A minibinder against a Clostridium phage tail assembly chaperone

Target sequence: MNIVEKLMKLDKGTLEIPSKEITMKLAKLKGEEVTFRCKAIDPERMSEIQEESFEIVDGNMKIVNTFKMKALMITESCDDVFKNADLLKHFKAPSPIELMKEIMLNGEIDDLNEVVQAVNGYEKDLKKKNK

Starting binder sequence: SSFLIILLRFYLDKKLPKKKVFDKEAFSTLKSILEQMKVEFPKDADELQENIDYLERQLGTDNIKEIKKRLEELIERVEENN

Here is the predicted structure of the unmutated complex.
Amino acid sequence: MNIVEKLMKLDKGTLEIPSKEITMKLAKLKGEEVTFRCKAIDPERMSEIQEESFEIVDGNMKIVNTFKMKALMITESCDDVFKNADLLKHFKAPSPIELMKEIMLNGEIDDLNEVVQAVNGYEKDLKKKNK
Amino acid sequence: SSFLIILLRFYLDKKLPKKKVFDKEAFSTLKSILEQMKVEFPKDADELQENIDYLERQLGTDNIKEIKKRLEELIERVEENN
């Protein structure tokens, strides 16, 4: 059976957005455990995030801002927390990125990012196995 | 932690092919990515610098497809080494 025939047999309602949970102890919250549900980002939105990671400086030069890309991927993937309006108001955070910076240390952000990359299909282990 | 490679691939696929001439904007952008890659992949730093120097020599040329292919091969080597 070819890929077209396989896809024709799928019920559209059985397609699910990949998600993954991670529970972390956050130092700024005195080690309180927080569970993040990370969801795959829509491919078109992912392309917009990549575009936004290039910043124009002095009109002609672009600088690549990898922190901004990481922050956008995290806050878009873990939107239950970072786009929660009540949480944003509570912490007086003007944006999801500022909320992330408020409650997390950089090492914790990096740990969460590994899960976010995996759920969005950027798994390094798969590439290493193809040697 | 491969955001630099992801952004490099994005630029090579979506931005660089739209250019008729390899201009200062393209060079500055690619140099910024490769300079940061030297920090993330220190084993590859000499080769990354070689490619920065190559890109500087390409300013004003129309060798867009050749530049793209060379940098795609560079990505493969960096990924293989790390």
């Amino acid at each position: 059976m070819n890929i077209v025939e396989k896809l024709m047999k799928l019920d559209k309602g059985t397609l699910e957005i990949p998600s993954k949970e991670i529970t972390m102890k956050l130092a700024k919250l005195k080690g309180e455990e927080v569970t993040f549900r990370c969801k795959a980002i829509d491919p078109e939105r992912m392309s917009e995030i990549q575009e936004e990671s290039f910043e124009i400086v002095d009109g002609n030069m672009k600088i690549v801002n990898t922190f901004k890309m990481k922050a956008l991927m995290i806050t878009e993937s873990c939107d239950d927390v970072f786009k929660n309006a009540d949480l944003l108001k509570h912490f007086k955070a003007p944006s999801p990125i500022e909320l992330m910076k408020e409650i997390m240390l950089n090492g914790e952000i990096d740990d969460l990012n590994e899960v976010v990359q995996a759920v969005n299909g950027y798994e390094k282990d798969l590439k290493k196995k193809n040697k | 932690s491969s955001f630099l490679i992801i952004l490099l691939r994005f630029y090579l696929d979506k931005k660089l092919p739209k250019k008729k001439v390899f201009d200062k904007e393209a060079f500055s952008t690619l140099k910024s990515i490769l300079e940061q890659m030297k920090v993330e992949f220190p084993k590859d730093a000499d080769e990354l610098q070689e490619n920065i120097d190559y890109l500087e020599r390409q300013l004003g040329t129309d060798n867009i497809k050749e530049i793209k292919k060379r940098l795609e091969e560079l990505i493969e080597r960096v990924e293989e080494n790390n």

The site on this phage tail assembly chaperone combined helices and strands. The target's Phe54, Val64 and Met69 offered a nonpolar surface, bordered by Gln50, Glu51, Lys62, Thr66 and Gln117. The starting binder met it with Phe3, Ile6, Leu7 and Phe10 of its first helix, while its second helix lay along the target strand from Met61 to Val64.

Every structure and outcome described here was computed rather than measured. Each variant was made by replacements in the template, the best binder up to that point.

1. The Phe3Ser/Leu4Thr/Phe10Val/Thr29Ile change seemed to hurt predicted binding. In the template, the two phenylalanines had covered the target around Met69 and Phe54, Leu4 had touched its Thr66, and Thr29 its Phe54 and Lys62. The variant could not be placed reliably, so lost nonpolar packing was only a plausible cause.

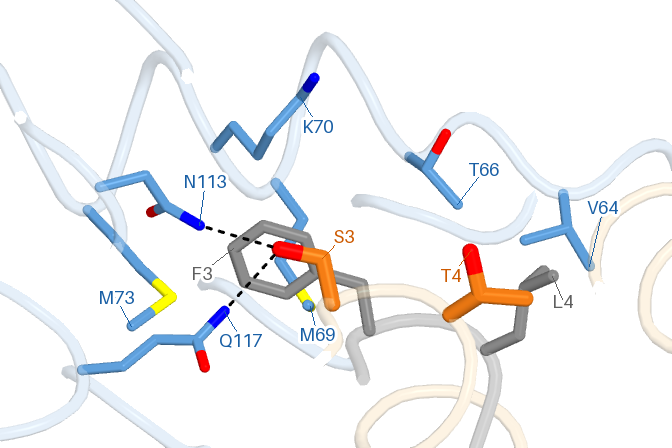
Phe3Ser/Leu4Thr near target Thr66, Met69 and Lys70, with old side chains in gray, new ones in orange and target residues in blue. These views use one predicted model apiece and draw its polar contacts as dashes; only those that persist from model to model count as bonds in the text.

2. With Phe3Val, predicted affinity was raised, and this variant became the template. Valine kept the first helix against target Thr66, Met69 and Lys70 but gave up Met73, Asn113 and Gln117. Binder Ile6 traded target Met69 for Gln117, and binder Ser28 gained a hydrogen bond to the target's Lys62 backbone. The smaller side chain may have let both helices settle better.

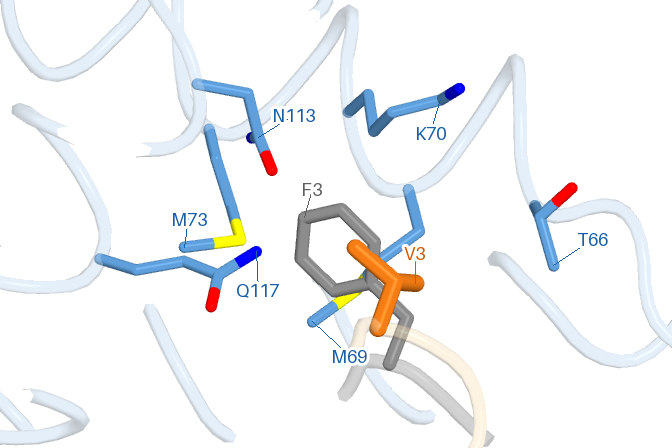
Phe3Val beside target Thr66, Met69, Lys70 and Met73.

3. When the binder acquired Phe10Tyr, the modelled complex was about as stable as before, and the template stood. The ring still lay on target Gln50, Glu51 and Phe54. It gained a hydrogen bond to Glu51 and lost contact with Ser47, apparently an even exchange.

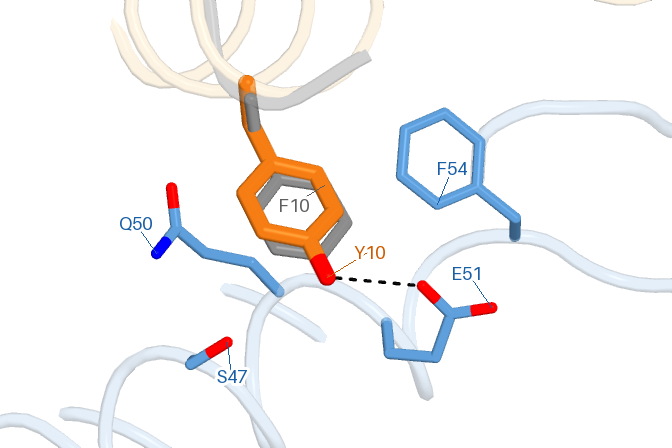
Phe10Tyr with target Ser47, Gln50, Glu51 and Phe54.

4. The Ile33Leu change seemed to do nothing for predicted binding and was not kept. Both isomers rested on target Val64 from the second helix, suggesting that branching mattered little there.

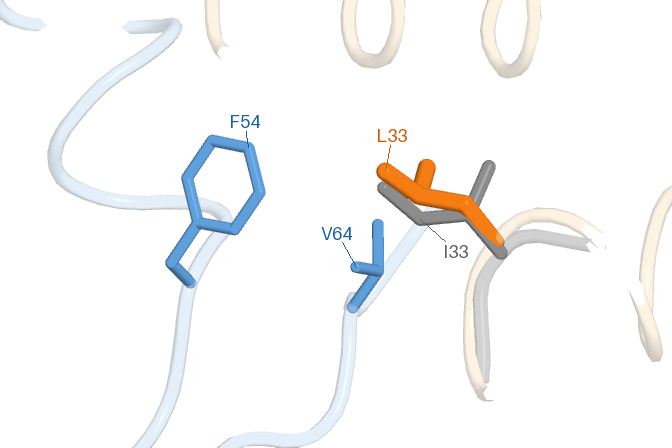
Ile33Leu near target Phe54 and Val64.

5. With Ile6Phe/Leu7Val/Lys15Met/Glu76Trp, predicted affinity was greatly lowered. Binder Ile6 had touched target Gln117 and Tyr122, Leu7 had filled the centre of the site, and Lys15 had formed a salt bridge with target Glu51, which methionine cannot do. Binder Glu76 had no lasting contact. No dependable arrangement emerged, and the loss could not be assigned to one replacement.

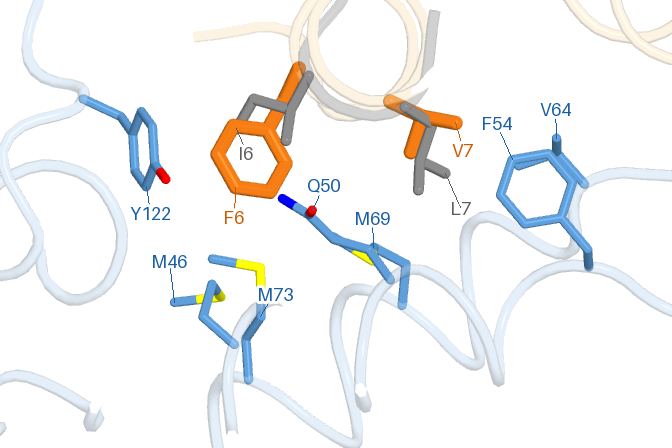
Ile6Phe/Leu7Val among target Gln50, Phe54, Met69 and Tyr122.

6. When the binder acquired Ile6Tyr, the modelled complex was far less stable. Isoleucine had fitted against target Gln117 and Tyr122, whereas the tyrosine variant had no well-defined position on the target. A large aromatic ring was probably too bulky for this spot.

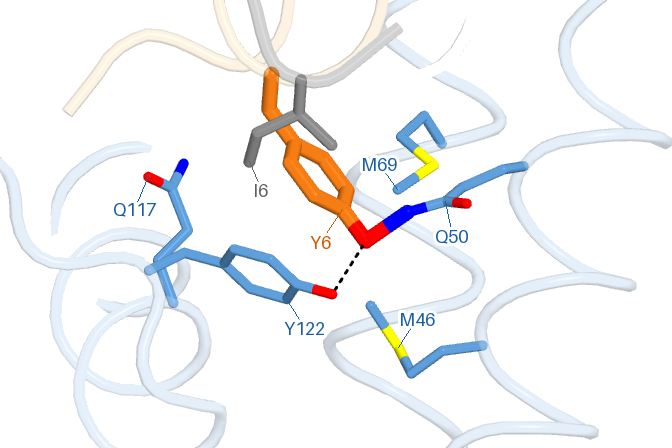
Ile6Tyr near target Met69, Gln117 and Tyr122.

7. The Thr29Val/Ile33Ser/Glu76Asp change seemed to leave predicted binding as it was, and was not adopted. Binder Val29 touched target Lys62 as well as Phe54, while Asp76 stayed clear of the interface. Binder Ser33 scarcely reached target Val64, whose backbone also lost its bond to binder Ser32. New contacts from binder Ser1 and Leu7 to target Glu114 and Thr66 may have compensated.

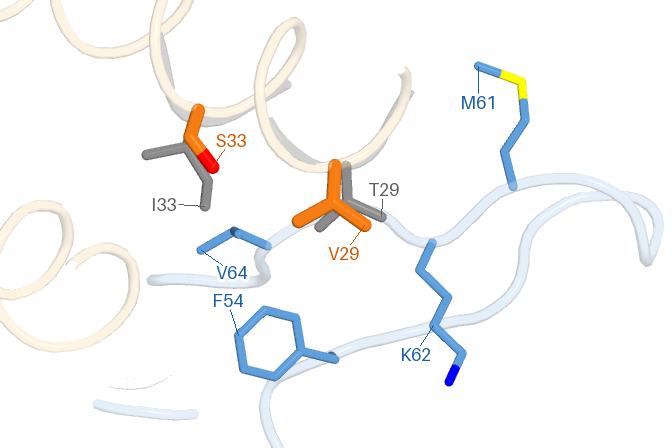
Thr29Val/Ile33Ser beside target Phe54, Lys62 and Val64.

8. With Leu7Ile, predicted affinity was lowered. Isoleucine retained target Phe54, Val64 and Met69 but no longer reached Gln50 or Ser53. Since the two side chains are equal in size, branching next to the backbone probably gave the poorer fit in this central position.

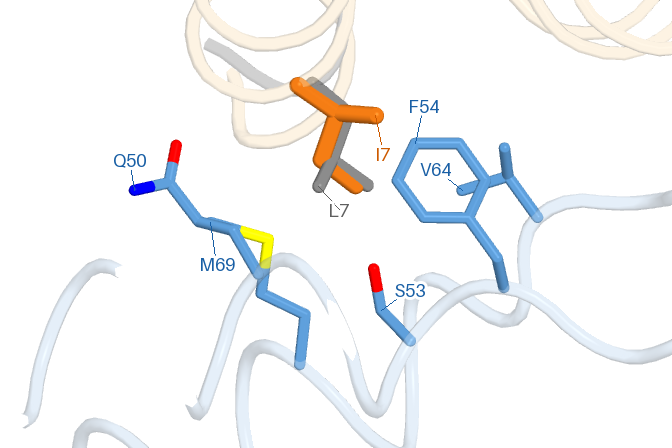
Leu7Ile among target Gln50, Ser53, Phe54, Val64 and Met69.

9. When the binder acquired Leu4Ala/Ser28Gln/Thr29Asp/Ile33Leu, the modelled complex was more stable, and all four entered the template. Binder Asp29 kept contact with target Phe54 and added a salt bridge to Lys62, while binder Leu33 reached target Phe54 as well as Val64. These gains may have outweighed the fading contacts of positions 4 and 28 with target Thr66 and the Lys62 backbone, though no single replacement could be credited.

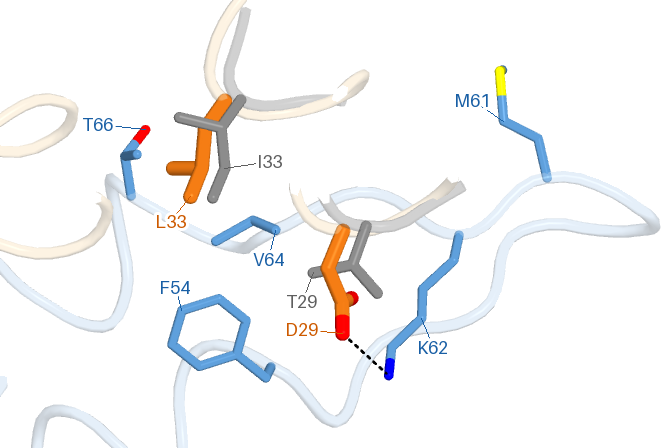
Thr29Asp/Ile33Leu with target Phe54, Lys62 and Val64.

10. The Phe10Leu change seemed to hurt predicted binding severely. Phenylalanine had spanned target Ser47, Gln50, Glu51 and Phe54, whereas leucine touched only Met46 and Gln50. Binder Leu7 and Lys15 also parted from target Phe54. The position appeared to need a broad, flat ring, with nonpolar character alone being insufficient.

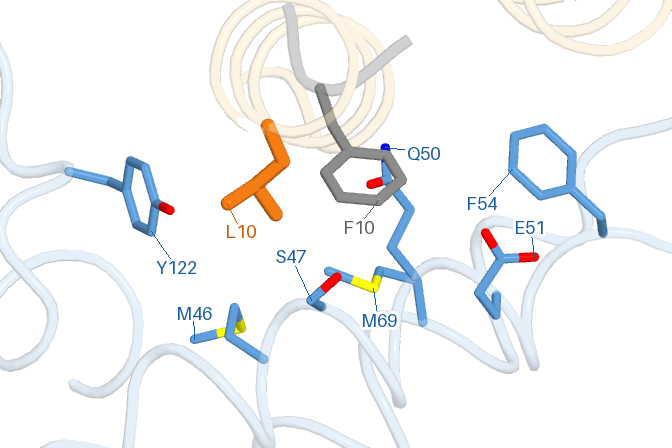
Phe10Leu near target Met46, Gln50, Glu51 and Phe54.

11. With Leu33Glu, predicted affinity was sharply lowered. Leucine had covered target Phe54 and Val64, and the variant found no reliable seat. Pressing a carboxylate against that nonpolar patch would strip it of water, a likely cost much greater than that of the small, neutral serine tolerated earlier.

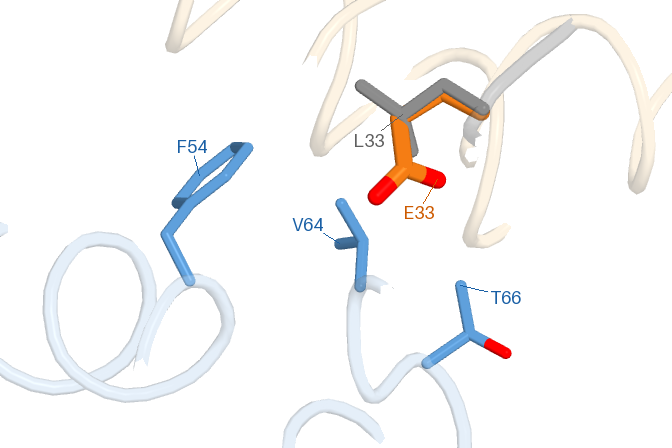
Leu33Glu, laid onto the template's pose, beside target Phe54, Val64 and Thr66.

12. When the binder acquired Val3Glu/Phe10Thr/Tyr11Met/Asn82Glu, the modelled complex was much less stable. Binder Glu3 kept valine's contacts and added hydrogen bonds to target Asn113 and Gln117. However, positions 10 and 11 both lost target Phe54, and position 82 lost a backbone bond to target Lys124. Removal of the rings was a plausible contributor, given the result of Phe10Leu.

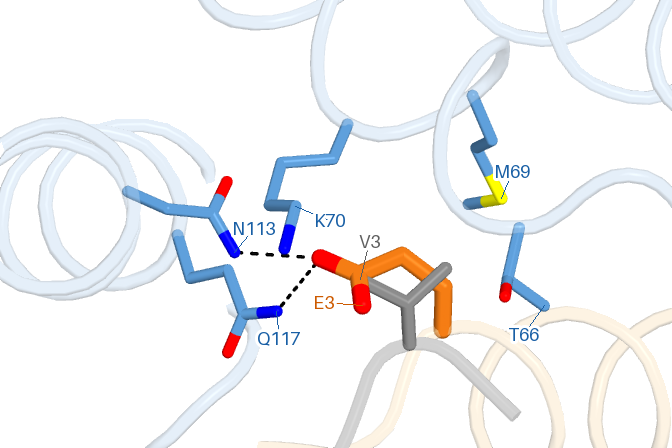
Val3Glu with target Thr66, Met69, Lys70, Asn113 and Gln117.

13. The Ser2Tyr/Glu79Phe/Glu80Arg change seemed to weaken predicted binding. These positions had made little or no contact. Binder Tyr2 now lay on target Leu126 and Lys127, and Phe79 on target Asp125, while Arg80 stayed free. Binder Ser1 and Gln36 lost hydrogen bonds to target Gln117 and Val64, so the peripheral packing may have come at the main site's expense.

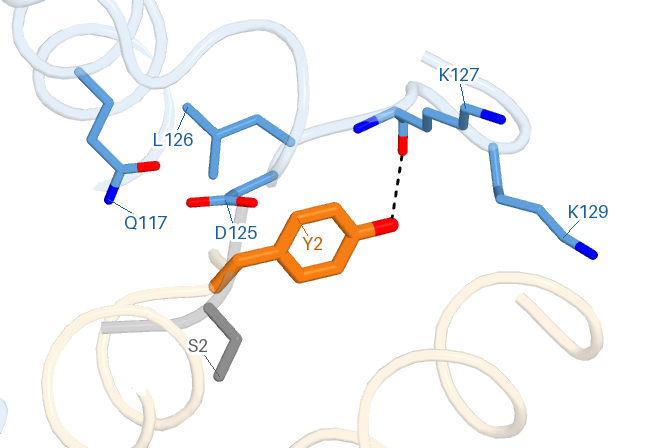
Ser2Tyr near target Gln117, Leu126 and Lys127.

14. With Leu7Val/Tyr11Trp/Glu25Tyr/Asn82Trp, predicted affinity fell steeply. The replacements shortened the central leucine, enlarged a ring beside target Phe54, removed the charge that paired position 25 with target Lys62 and altered the terminus near target Lys124. Without a trustworthy structure, contacts could not show which mattered most.

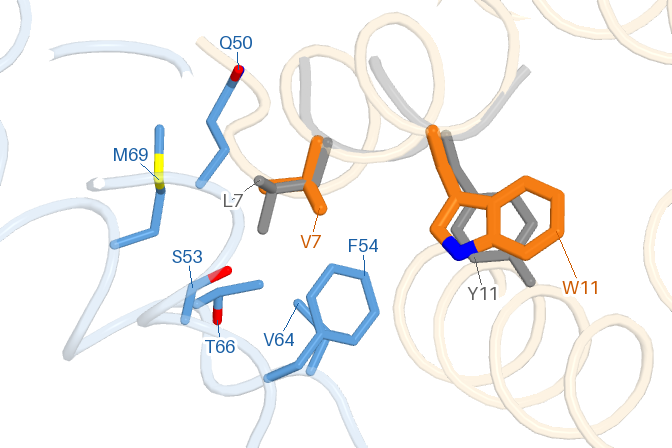
Leu7Val/Tyr11Trp among target Gln50, Phe54, Val64 and Met69.

15. When the binder acquired Val3Asn/Lys24Glu/Asp29Val/Lys43Gln, the modelled complex was far less stable. Binder Asn3 exchanged packing against target Thr66, Met69 and Lys70 for a hydrogen bond to Gln117. Binder Val29 touched target Phe54 and Val64, but the salt bridges from positions 25 and 29 to target Lys62 vanished. Either loss could have contributed; positions 24 and 43 remained outside the interface.

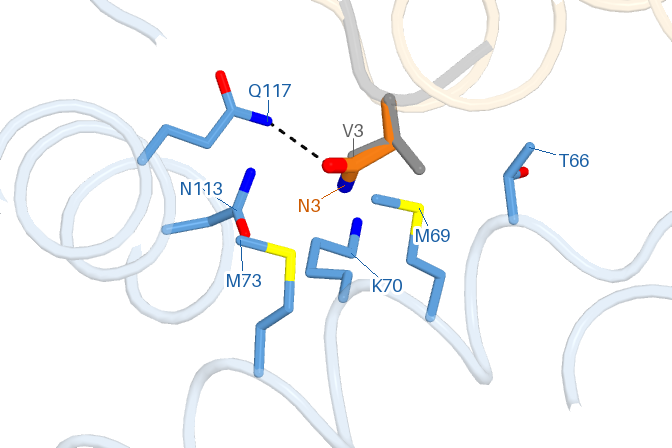
Val3Asn beside target Thr66, Met69, Lys70 and Gln117.

16. The Glu80Val change seemed to make no difference to predicted binding and was not retained. Neither side chain engaged the target steadily from the fourth helix, and a lost contact between binder Val3 and target Lys70 had no evident cost.

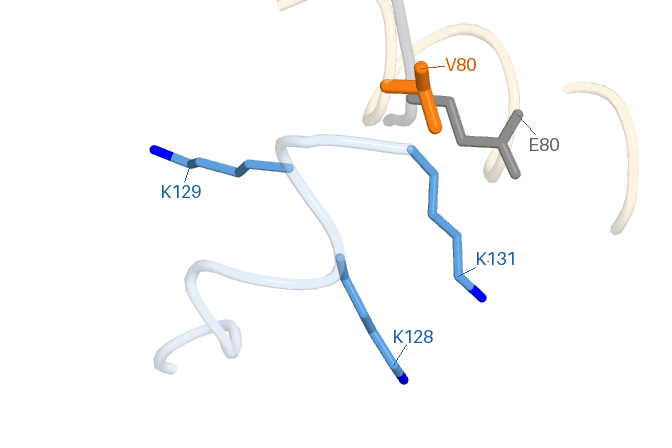
Glu80Val with target Lys128, Lys129 and Lys131.

17. With Ser1Gly/Phe10Tyr/Leu59Lys, predicted affinity was raised, giving a new template. Binder Ser1 had bonded to target Glu114 and Gln117; glycine reached both, and Glu123 too, through backbone hydrogen bonds. Binder Tyr10 again bonded to target Glu51, while Lys59 made no steady contact. As Phe10Tyr alone had been neutral earlier, the flexible terminus may have helped, but it was not tested separately.

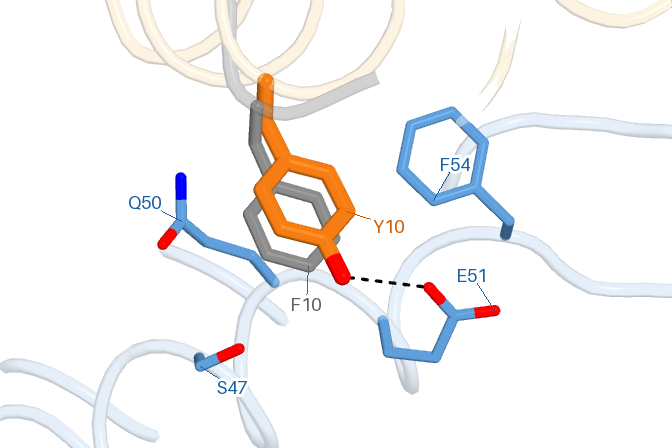
Phe10Tyr beside target Ser47, Gln50, Glu51 and Phe54.

18. When the binder acquired Ile6Ser/Leu7Asp/Tyr10His/Gln36Glu, the modelled complex was much less stable. Three packing residues of the first helix became more polar, and binder Gln36, which had bonded to target Thr66 and the Val64 backbone, lost its side-chain hydrogen bond donor. No clear binding mode remained, and a charge at the nonpolar centre was one likely cause.

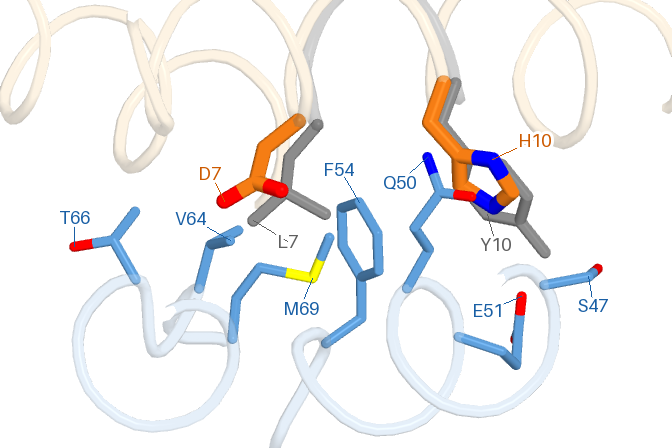
Leu7Asp/Tyr10His, laid onto the template's pose, near target Gln50, Glu51, Phe54 and Met69.

19. The Gly1Lys/Val3Asn/Leu33Met change seemed to hurt predicted binding greatly. Binder Lys1 touched target Gln117 and Lys124 but lacked glycine's bonds to Glu114 and Glu123. Binder Asn3 bonded to target Gln117 and left Lys70, while Met33 added contact with target Phe54. Binder Lys15 also approached the like charge of target Lys62. The changes near the amino terminus may have been responsible, though none was isolated.

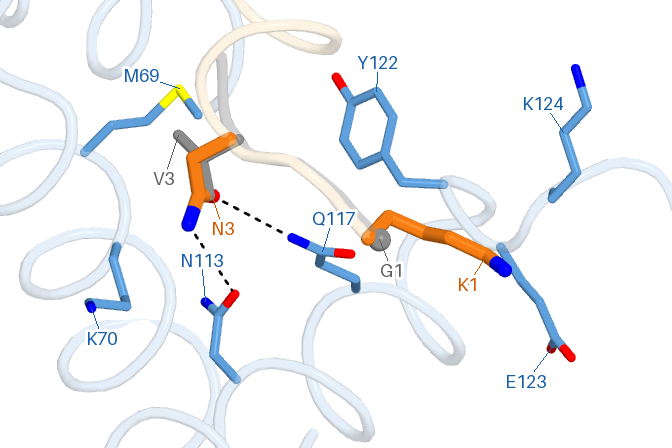
Gly1Lys/Val3Asn with target Met69, Lys70, Gln117, Glu123 and Lys124.

The best design was variant 17, predicted to bind far better than the starting binder, with a confidently modelled interface. It carried Ser1Gly/Phe3Val/Leu4Ala/Phe10Tyr/Ser28Gln/Thr29Asp/Ile33Leu/Leu59Lys.

Final binder sequence: GSVAIILLRYYLDKKLPKKKVFDKEAFQDLKSLLEQMKVEFPKDADELQENIDYLERQKGTDNIKEIKKRLEELIERVEENN

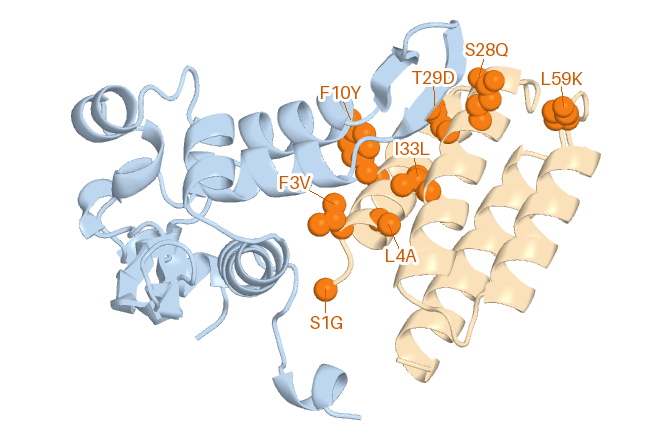
The whole final complex, with the target in pale blue, the binder in pale orange and side chains that differ from the start as orange spheres.

On the binder's first helix, the predictions favored closely fitted side chains: a compact valine at 3 against target Thr66 and Met69, isoleucine at 6 against target Tyr122, leucine at 7 in the centre, and phenylalanine or tyrosine at 10 across target Gln50, Glu51 and Phe54. Binder Tyr11 and Lys15 completed this face with packing and a salt bridge, and Gly1 supplied backbone hydrogen bonds.

On the second helix, the favored design paired acidic residues at 25 and 29 with target Lys62, used Gln28, Ser32 and Gln36 to bond to the target strand's backbone, and covered target Val64 with leucine at the more tolerant position 33. The predictions argued against a large ring at 6, branching next to the backbone at 7, loss of the ring at 10 and a negative charge at 33. Polar residues at 3 and added aromatic bulk near the termini also accompanied weaker predicted binding, although these were tried only alongside other replacements.